# Editing a minibinder against a bacterial glutaredoxin

Target glutaredoxin: MNSPAIPLSEAARVELVTSPGCHFCGHAREVLDRVATDVPLEVTEVDLDSPAGRAALARWRVPFPPILLVNGALFGYGRISERKLRAVLAGKGD

Starting minibinder: PSPEAIMEAIAAIFVRRAMDSLRKNGYYDIARKVLERIRRKGAKTAREAFIRMHEVLAEDLPPD

Every structure and binding effect described here was computed rather than measured.

## Helices 1 and 3 and the tail loop

The first mutant, Glu55Gln in binder helix 3, roughly matched the starting design in predicted binding. The start had no reliably modeled position on the target, and Gln55 made no steady contact. The start remained the parent sequence, the best design so far and the basis for each new mutant.

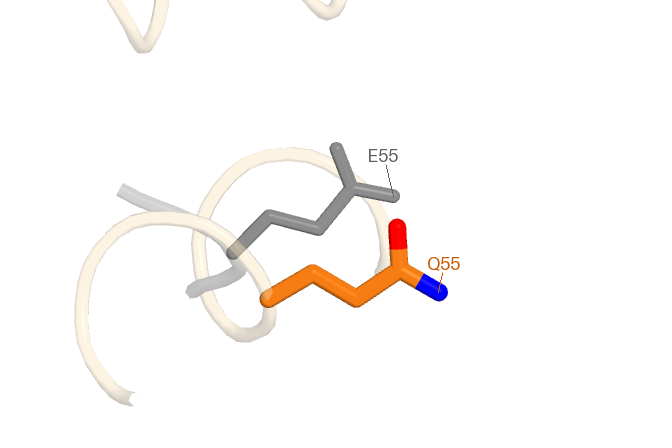
Glu55Gln, with the old side chain gray and the new one orange; target residues, blue in close-ups, are too distant to appear here. Each close-up shows one of several predicted models, with close polar atoms joined by dashes; a bond that most other predictions lack is treated as absent in the text.

Ile10Arg/Leu61Arg was modeled next and appeared to impair binding. Two hydrophobic side chains, in helix 1 and the tail loop, became positively charged, but neither design docked convincingly enough to show why this mattered.

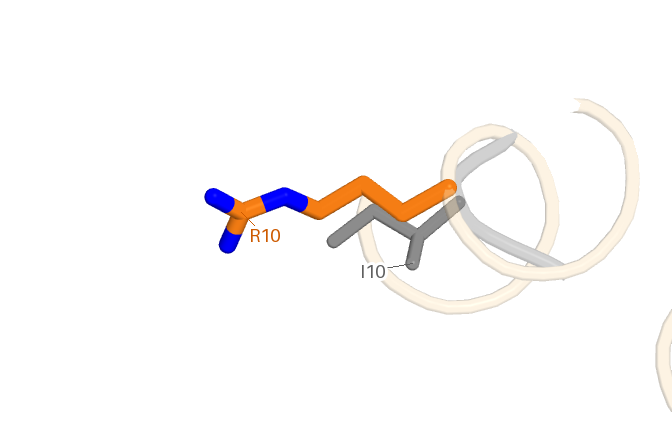
Ile10Arg, with the old binder laid onto the new pose and no target residue close enough to draw.

Arg17Gln was flagged for a possible loss of affinity. It shortened a helix 1 side chain and removed its charge, but the binder's placement stayed uncertain.

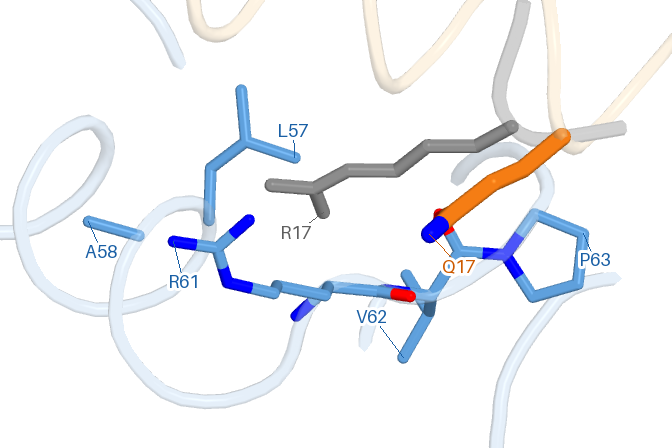
Arg17Gln beside target Leu57, Arg61, Val62 and Pro63.

Ile10Arg alone made for a worse predicted binder. Arginine here was thus unfavorable even without the tail edit, although no dependable contacts showed why.

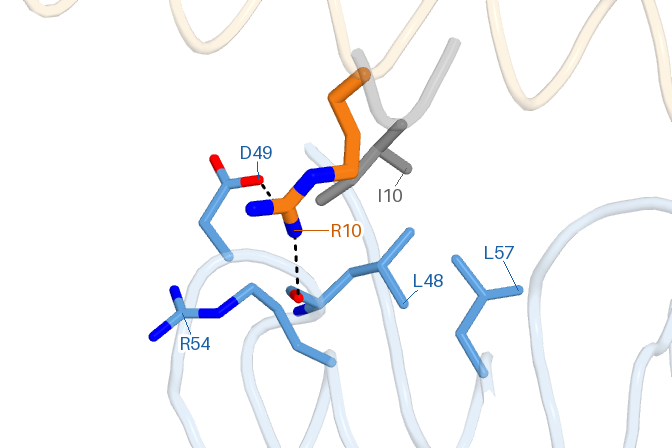
Ile10Arg beside target Leu48, Asp49, Arg54 and Leu57.

When Ile10Val/Leu61Ile was applied, binding was expected to weaken. Both binder positions stayed hydrophobic, so size or branching may have mattered, but the docking was too uncertain to tell.

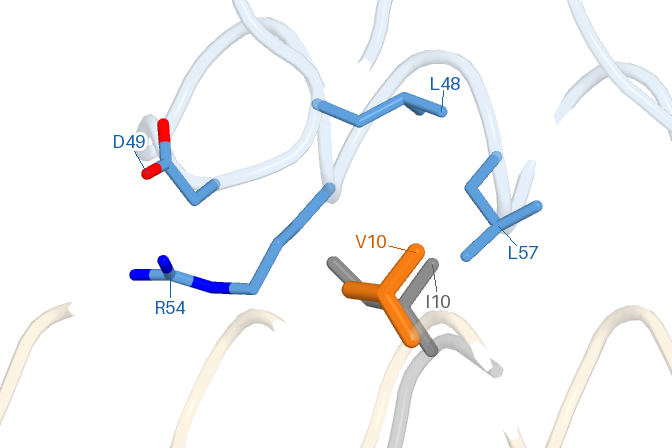
Ile10Val beside target Leu48, Asp49, Arg54 and Leu57.

With Ile51Pro, the binder likely ranked alongside the parent sequence in predicted binding. Proline usually strains a helix, yet this helix 3 edit showed no clear cost in a binder that still had no settled placement.

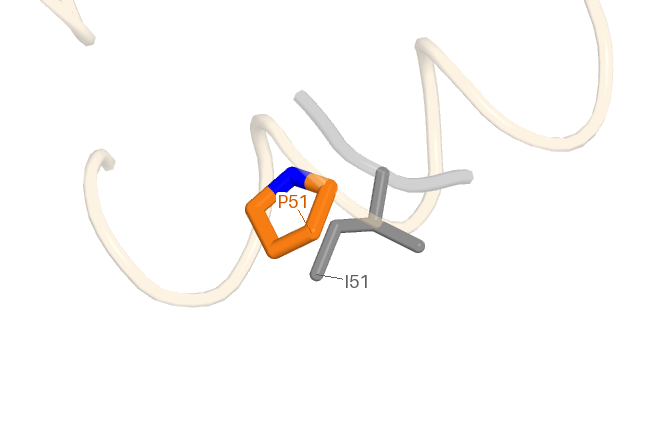
Ile51Pro, with no target residue close enough to draw.

Phe14His underperformed the parent sequence in the predictions. A hydrophobic ring on helix 1 became smaller and more polar, with no trustworthy contacts to explain the result. None of the edits so far was carried forward.

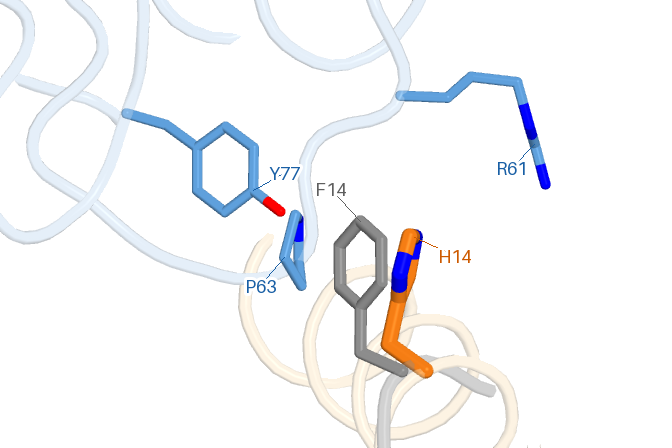
Phe14His near target Arg61, Pro63 and Tyr77, with the old binder laid onto the new pose.

## The target loops around His23 and Pro63

Modeling Ser21Glu/His54Glu suggested greatly enhanced binding. The binder now took a defined position: its Glu21 rested against target Pro63, while its Glu54 lay against target His23 and hydrogen-bonded to that residue's backbone. Glutamate offers both a short hydrocarbon stem for packing and a carboxylate that can accept a backbone hydrogen bond, which may have helped anchor the two helices. Neither edit was tested alone, and both entered the parent sequence.

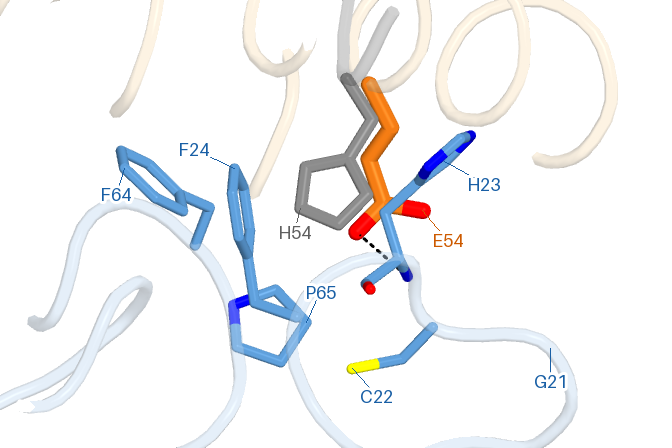
His54Glu beside target Cys22, His23, Phe24, Phe64 and Pro65.

Ile13Leu/Arg17Gln was flagged for a large predicted loss of affinity. In the parent sequence, binder Ile13 touched target Leu57. Binder Arg17 hydrogen-bonded to the backbone of target Leu57 and Val62 and lay against Leu57, Pro63 and the like-charged Arg61. The mutant no longer docked reliably. Glutamine may have been too short to replace arginine, although the reshaped side chain at position 13 could also have contributed.

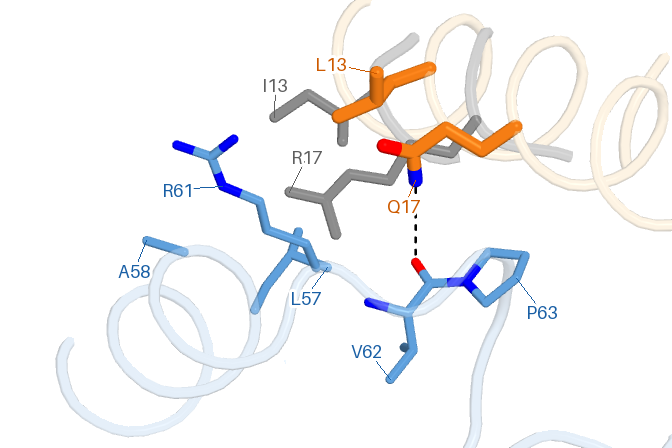
Ile13Leu/Arg17Gln beside target Leu57, Arg61, Val62 and Pro63.

## Helix 1 and the ends of the binder

Against the target, Pro3Thr/Asp64Glu made for an essentially unchanged binder in the predictions. Binder residue 3 only grazed target Asp49 before and after. Binder residue 64 brushed target Arg79 and Lys84, and as glutamate also Ser81. Such marginal contacts probably offered little to gain or lose, and neither edit was kept.

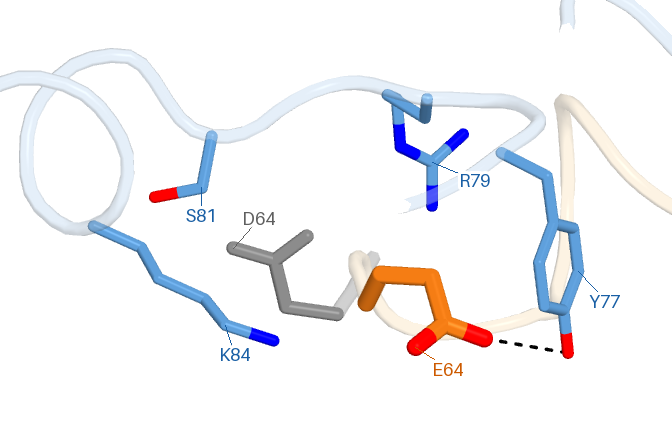
Asp64Glu near target Tyr77, Arg79, Ser81 and Lys84.

When Glu21Phe was applied, binding was predicted to strengthen greatly. Binder Glu21 had contacted only target Pro63, whereas Phe21 reached both Pro63 and Phe64. An aromatic ring plausibly suited these two nonpolar rings better than a charged group did. Elsewhere, binder Asp64 gained a salt bridge with target Lys84. Phe21 joined the parent sequence.

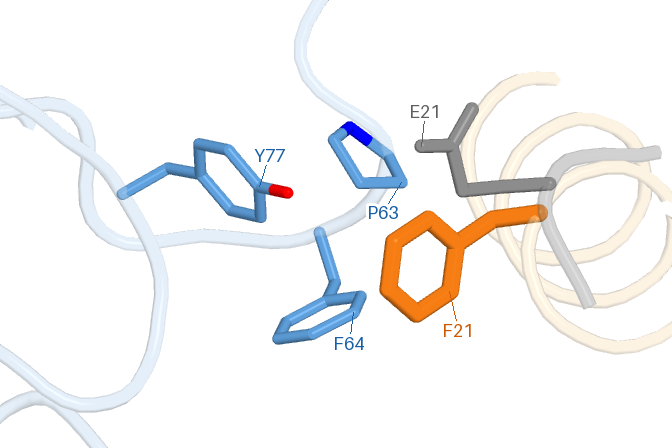
Glu21Phe beside target Pro63, Phe64 and Tyr77.

With Met7Ser, predicted binding was about level with the parent sequence. Binder Met7 had leaned on target Asp49, while Ser7 hydrogen-bonded to it through both side chain and backbone. Binder Ile6 shifted from target Asp49 to Ser19, and the salt bridge to target Lys84 disappeared. Gains and losses may have canceled, and Met7 stayed.

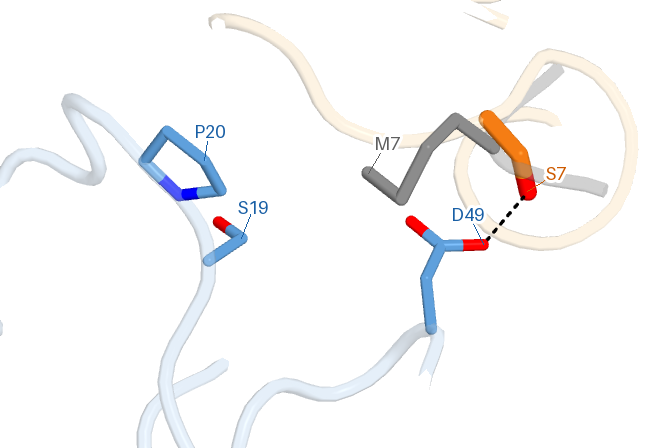
Met7Ser beside target Ser19, Pro20 and Asp49.

## Helix 3 and the surface around target Phe64

Ile51Pro/Arg52Tyr outperformed the parent sequence in predicted binding. Neither binder position touched the target steadily before or after, so their contacts did not explain the gain. Binder Ile13 picked up packing against target Leu57, perhaps through a small shift of the helices. Ile51Pro alone had been neutral, but in a different background, so Tyr52 could not take sole credit. Both edits were carried forward.

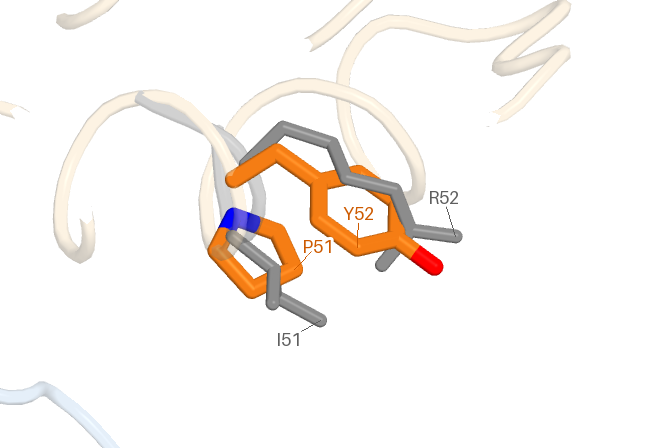
Ile51Pro/Arg52Tyr, with no target residue close enough to draw.

Arg17Pro/Phe21Val, once modeled, appeared to impair binding severely. Binder Arg17 had hydrogen-bonded to the backbone of target Leu57 and Val62, and binder Phe21 had covered target Pro63 and Phe64. The mutant had no dependable placement. Proline cannot donate those hydrogen bonds and may have distorted helix 1, while valine lacks the reach of phenylalanine. Either could have caused the loss, and neither was kept.

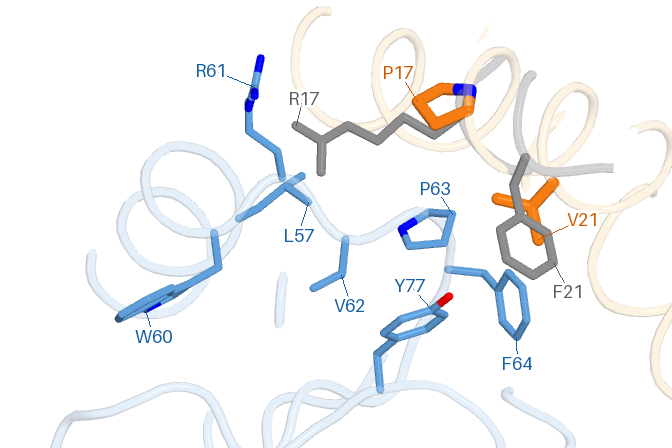
Arg17Pro/Phe21Val beside target Leu57, Arg61, Val62, Pro63 and Phe64.

Glu54Met/Glu55Gln was flagged for a predicted gain in affinity. Binder Glu54 had contacted target Cys22 and His23. Met54 gave up the Cys22 contact and the backbone hydrogen bond but nestled among target His23, Phe24, Phe64 and Pro65, a largely nonpolar patch that probably suited its flexible hydrophobic chain. Binder Gln55 settled against target His23, which Glu55 had only skimmed, and binder Phe50 gained contact with target Gly21. The edits entered the parent sequence together, their separate shares unknown.

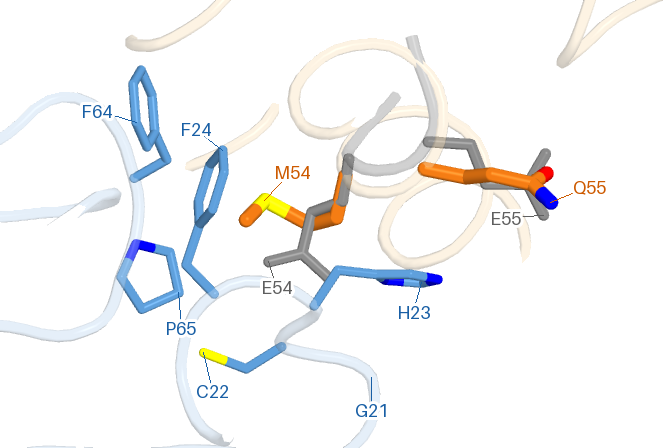
Glu54Met/Glu55Gln beside target Gly21, His23, Phe24, Phe64 and Pro65.

## The flanks near target Arg61 and Arg79

Arg17Trp/Ala58Trp made for a binder of about the same predicted strength. Binder Trp17 lay against target Leu57 and Arg61, giving up arginine's Pro63 contact and its hydrogen bonds, by then to the backbone of target Trp60 and Val62. Binder Ala58 had scarcely reached the target, but Trp58 contacted target His23, Phe24, His27 and Arg79, and its backbone hydrogen-bonded to Arg79.

Elsewhere, binder Ile10 moved from target Leu57 to Arg54, binder Ile13 lost target Leu57, and binder Phe50 moved from target Gly21 to Ser19. The added surface at position 58 may have offset losses on helix 1. The parent sequence was retained.

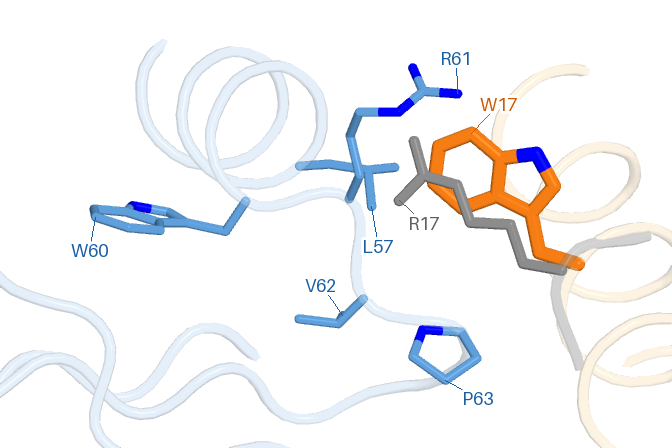
Arg17Trp beside target Leu57, Trp60, Arg61, Val62 and Pro63.

When Met54Gln/Leu61Phe was applied, binding was expected to weaken sharply. Binder Gln54 kept target His23 but lost Phe24, Phe64 and Pro65. Binder Phe61 preserved leucine's contact with target Phe64 and its backbone hydrogen bond to target Arg79. Binder Met7 also gained target Pro20, while binder Phe50 lost target Gly21. Lost nonpolar packing at position 54 seemed the likelier cause, though a cost from the bulkier Phe61 could not be excluded. Both edits were dropped.

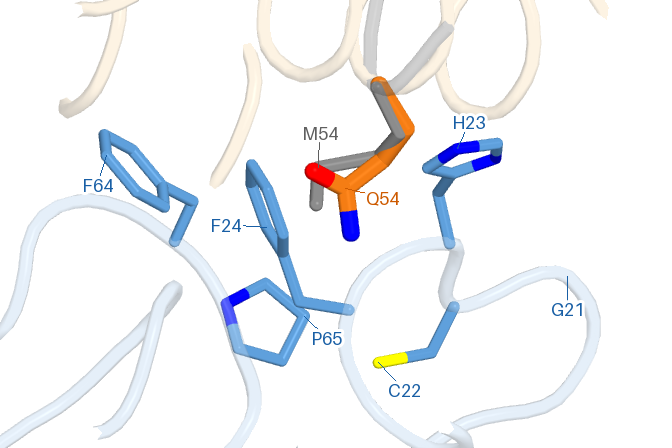
Met54Gln beside target His23, Phe24, Phe64 and Pro65.

With Phe21Trp/Ala58Pro, the binder likely ranked far below the parent sequence in predicted binding. Binder Trp21 still met target Pro63 and Phe64, and binder Pro58 pressed against target Phe24, which alanine had only brushed. The contacts did not account for the drop. Proline may have strained helix 3, or tryptophan may have fitted less well.

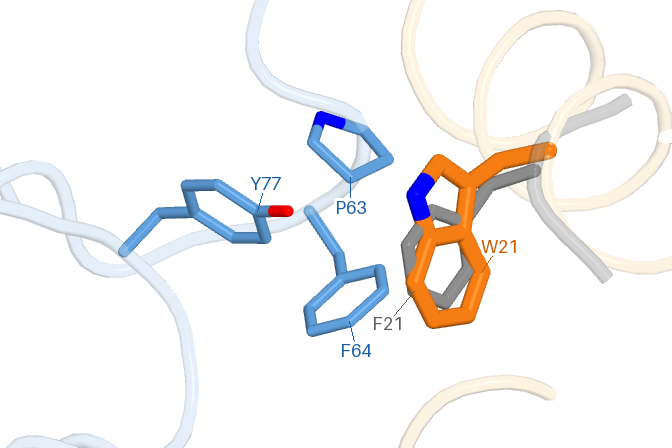
Phe21Trp beside target Pro63, Phe64 and Tyr77.

Arg17His/Leu61His underperformed the parent sequence by a large predicted margin. Binder Arg17 had bonded to the target backbone, and binder Leu61 had held the tail against target Phe64 and Arg79, but the mutant could not be placed with confidence. Histidine is shorter than arginine and more polar than leucine, so it may have loosened either attachment. The parent sequence stood.

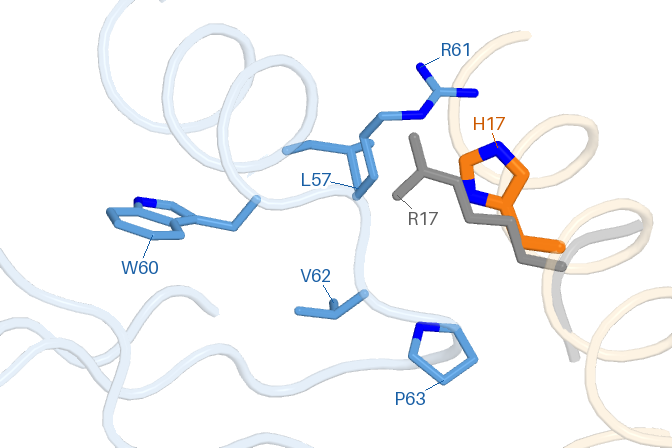
Arg17His beside target Leu57, Trp60, Arg61, Val62 and Pro63.

## The whole interface

The best design carried Ser21Phe/Ile51Pro/Arg52Tyr/His54Met/Glu55Gln. It was predicted to bind far better than the start, with a confidently modeled interface.

Final sequence: PSPEAIMEAIAAIFVRRAMDFLRKNGYYDIARKVLERIRRKGAKTAREAFPYMMQVLAEDLPPD

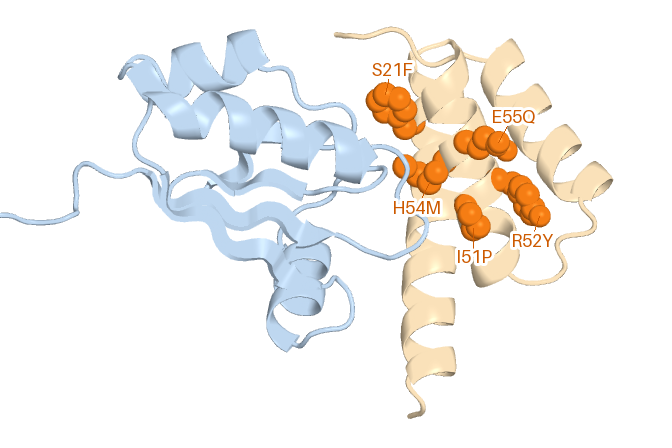
The final complex, with the target pale blue, the binder pale orange and side chains that differ from the start as orange spheres.

The predictions favored hydrophobic cover for the target's Pro63, Phe64 and Pro65 loop and nearby Phe24. On the binder, this meant an aromatic Phe21 and a flexible, nonpolar Met54, supported by Phe14, Phe50, Leu57 and Leu61, with a neutral Gln55 against target His23. Along helix 1, binder Ile6, Met7, Ile10, Ile13 and Phe14 covered the patch formed by target Leu48, Asp49, Arg54 and Leu57.

The favored hydrogen bonds all involved a backbone. The long donor side chain of binder Arg17 reached the backbone of target Trp60 and Val62, binder Ala18 paired backbone to backbone with target Pro63, and the backbone of binder Leu61 and Pro62 engaged target Arg79.

The predictions disfavored arginine at binder position 10, histidine at 14 and glutamine at 17, each tested alone. Replacing Arg17 was tolerated only as tryptophan alongside Trp58. Paired edits warned less directly against valine or tryptophan at 21, glutamine at 54, proline at 58 and replacing Leu61, while edits near the binder's ends made little difference.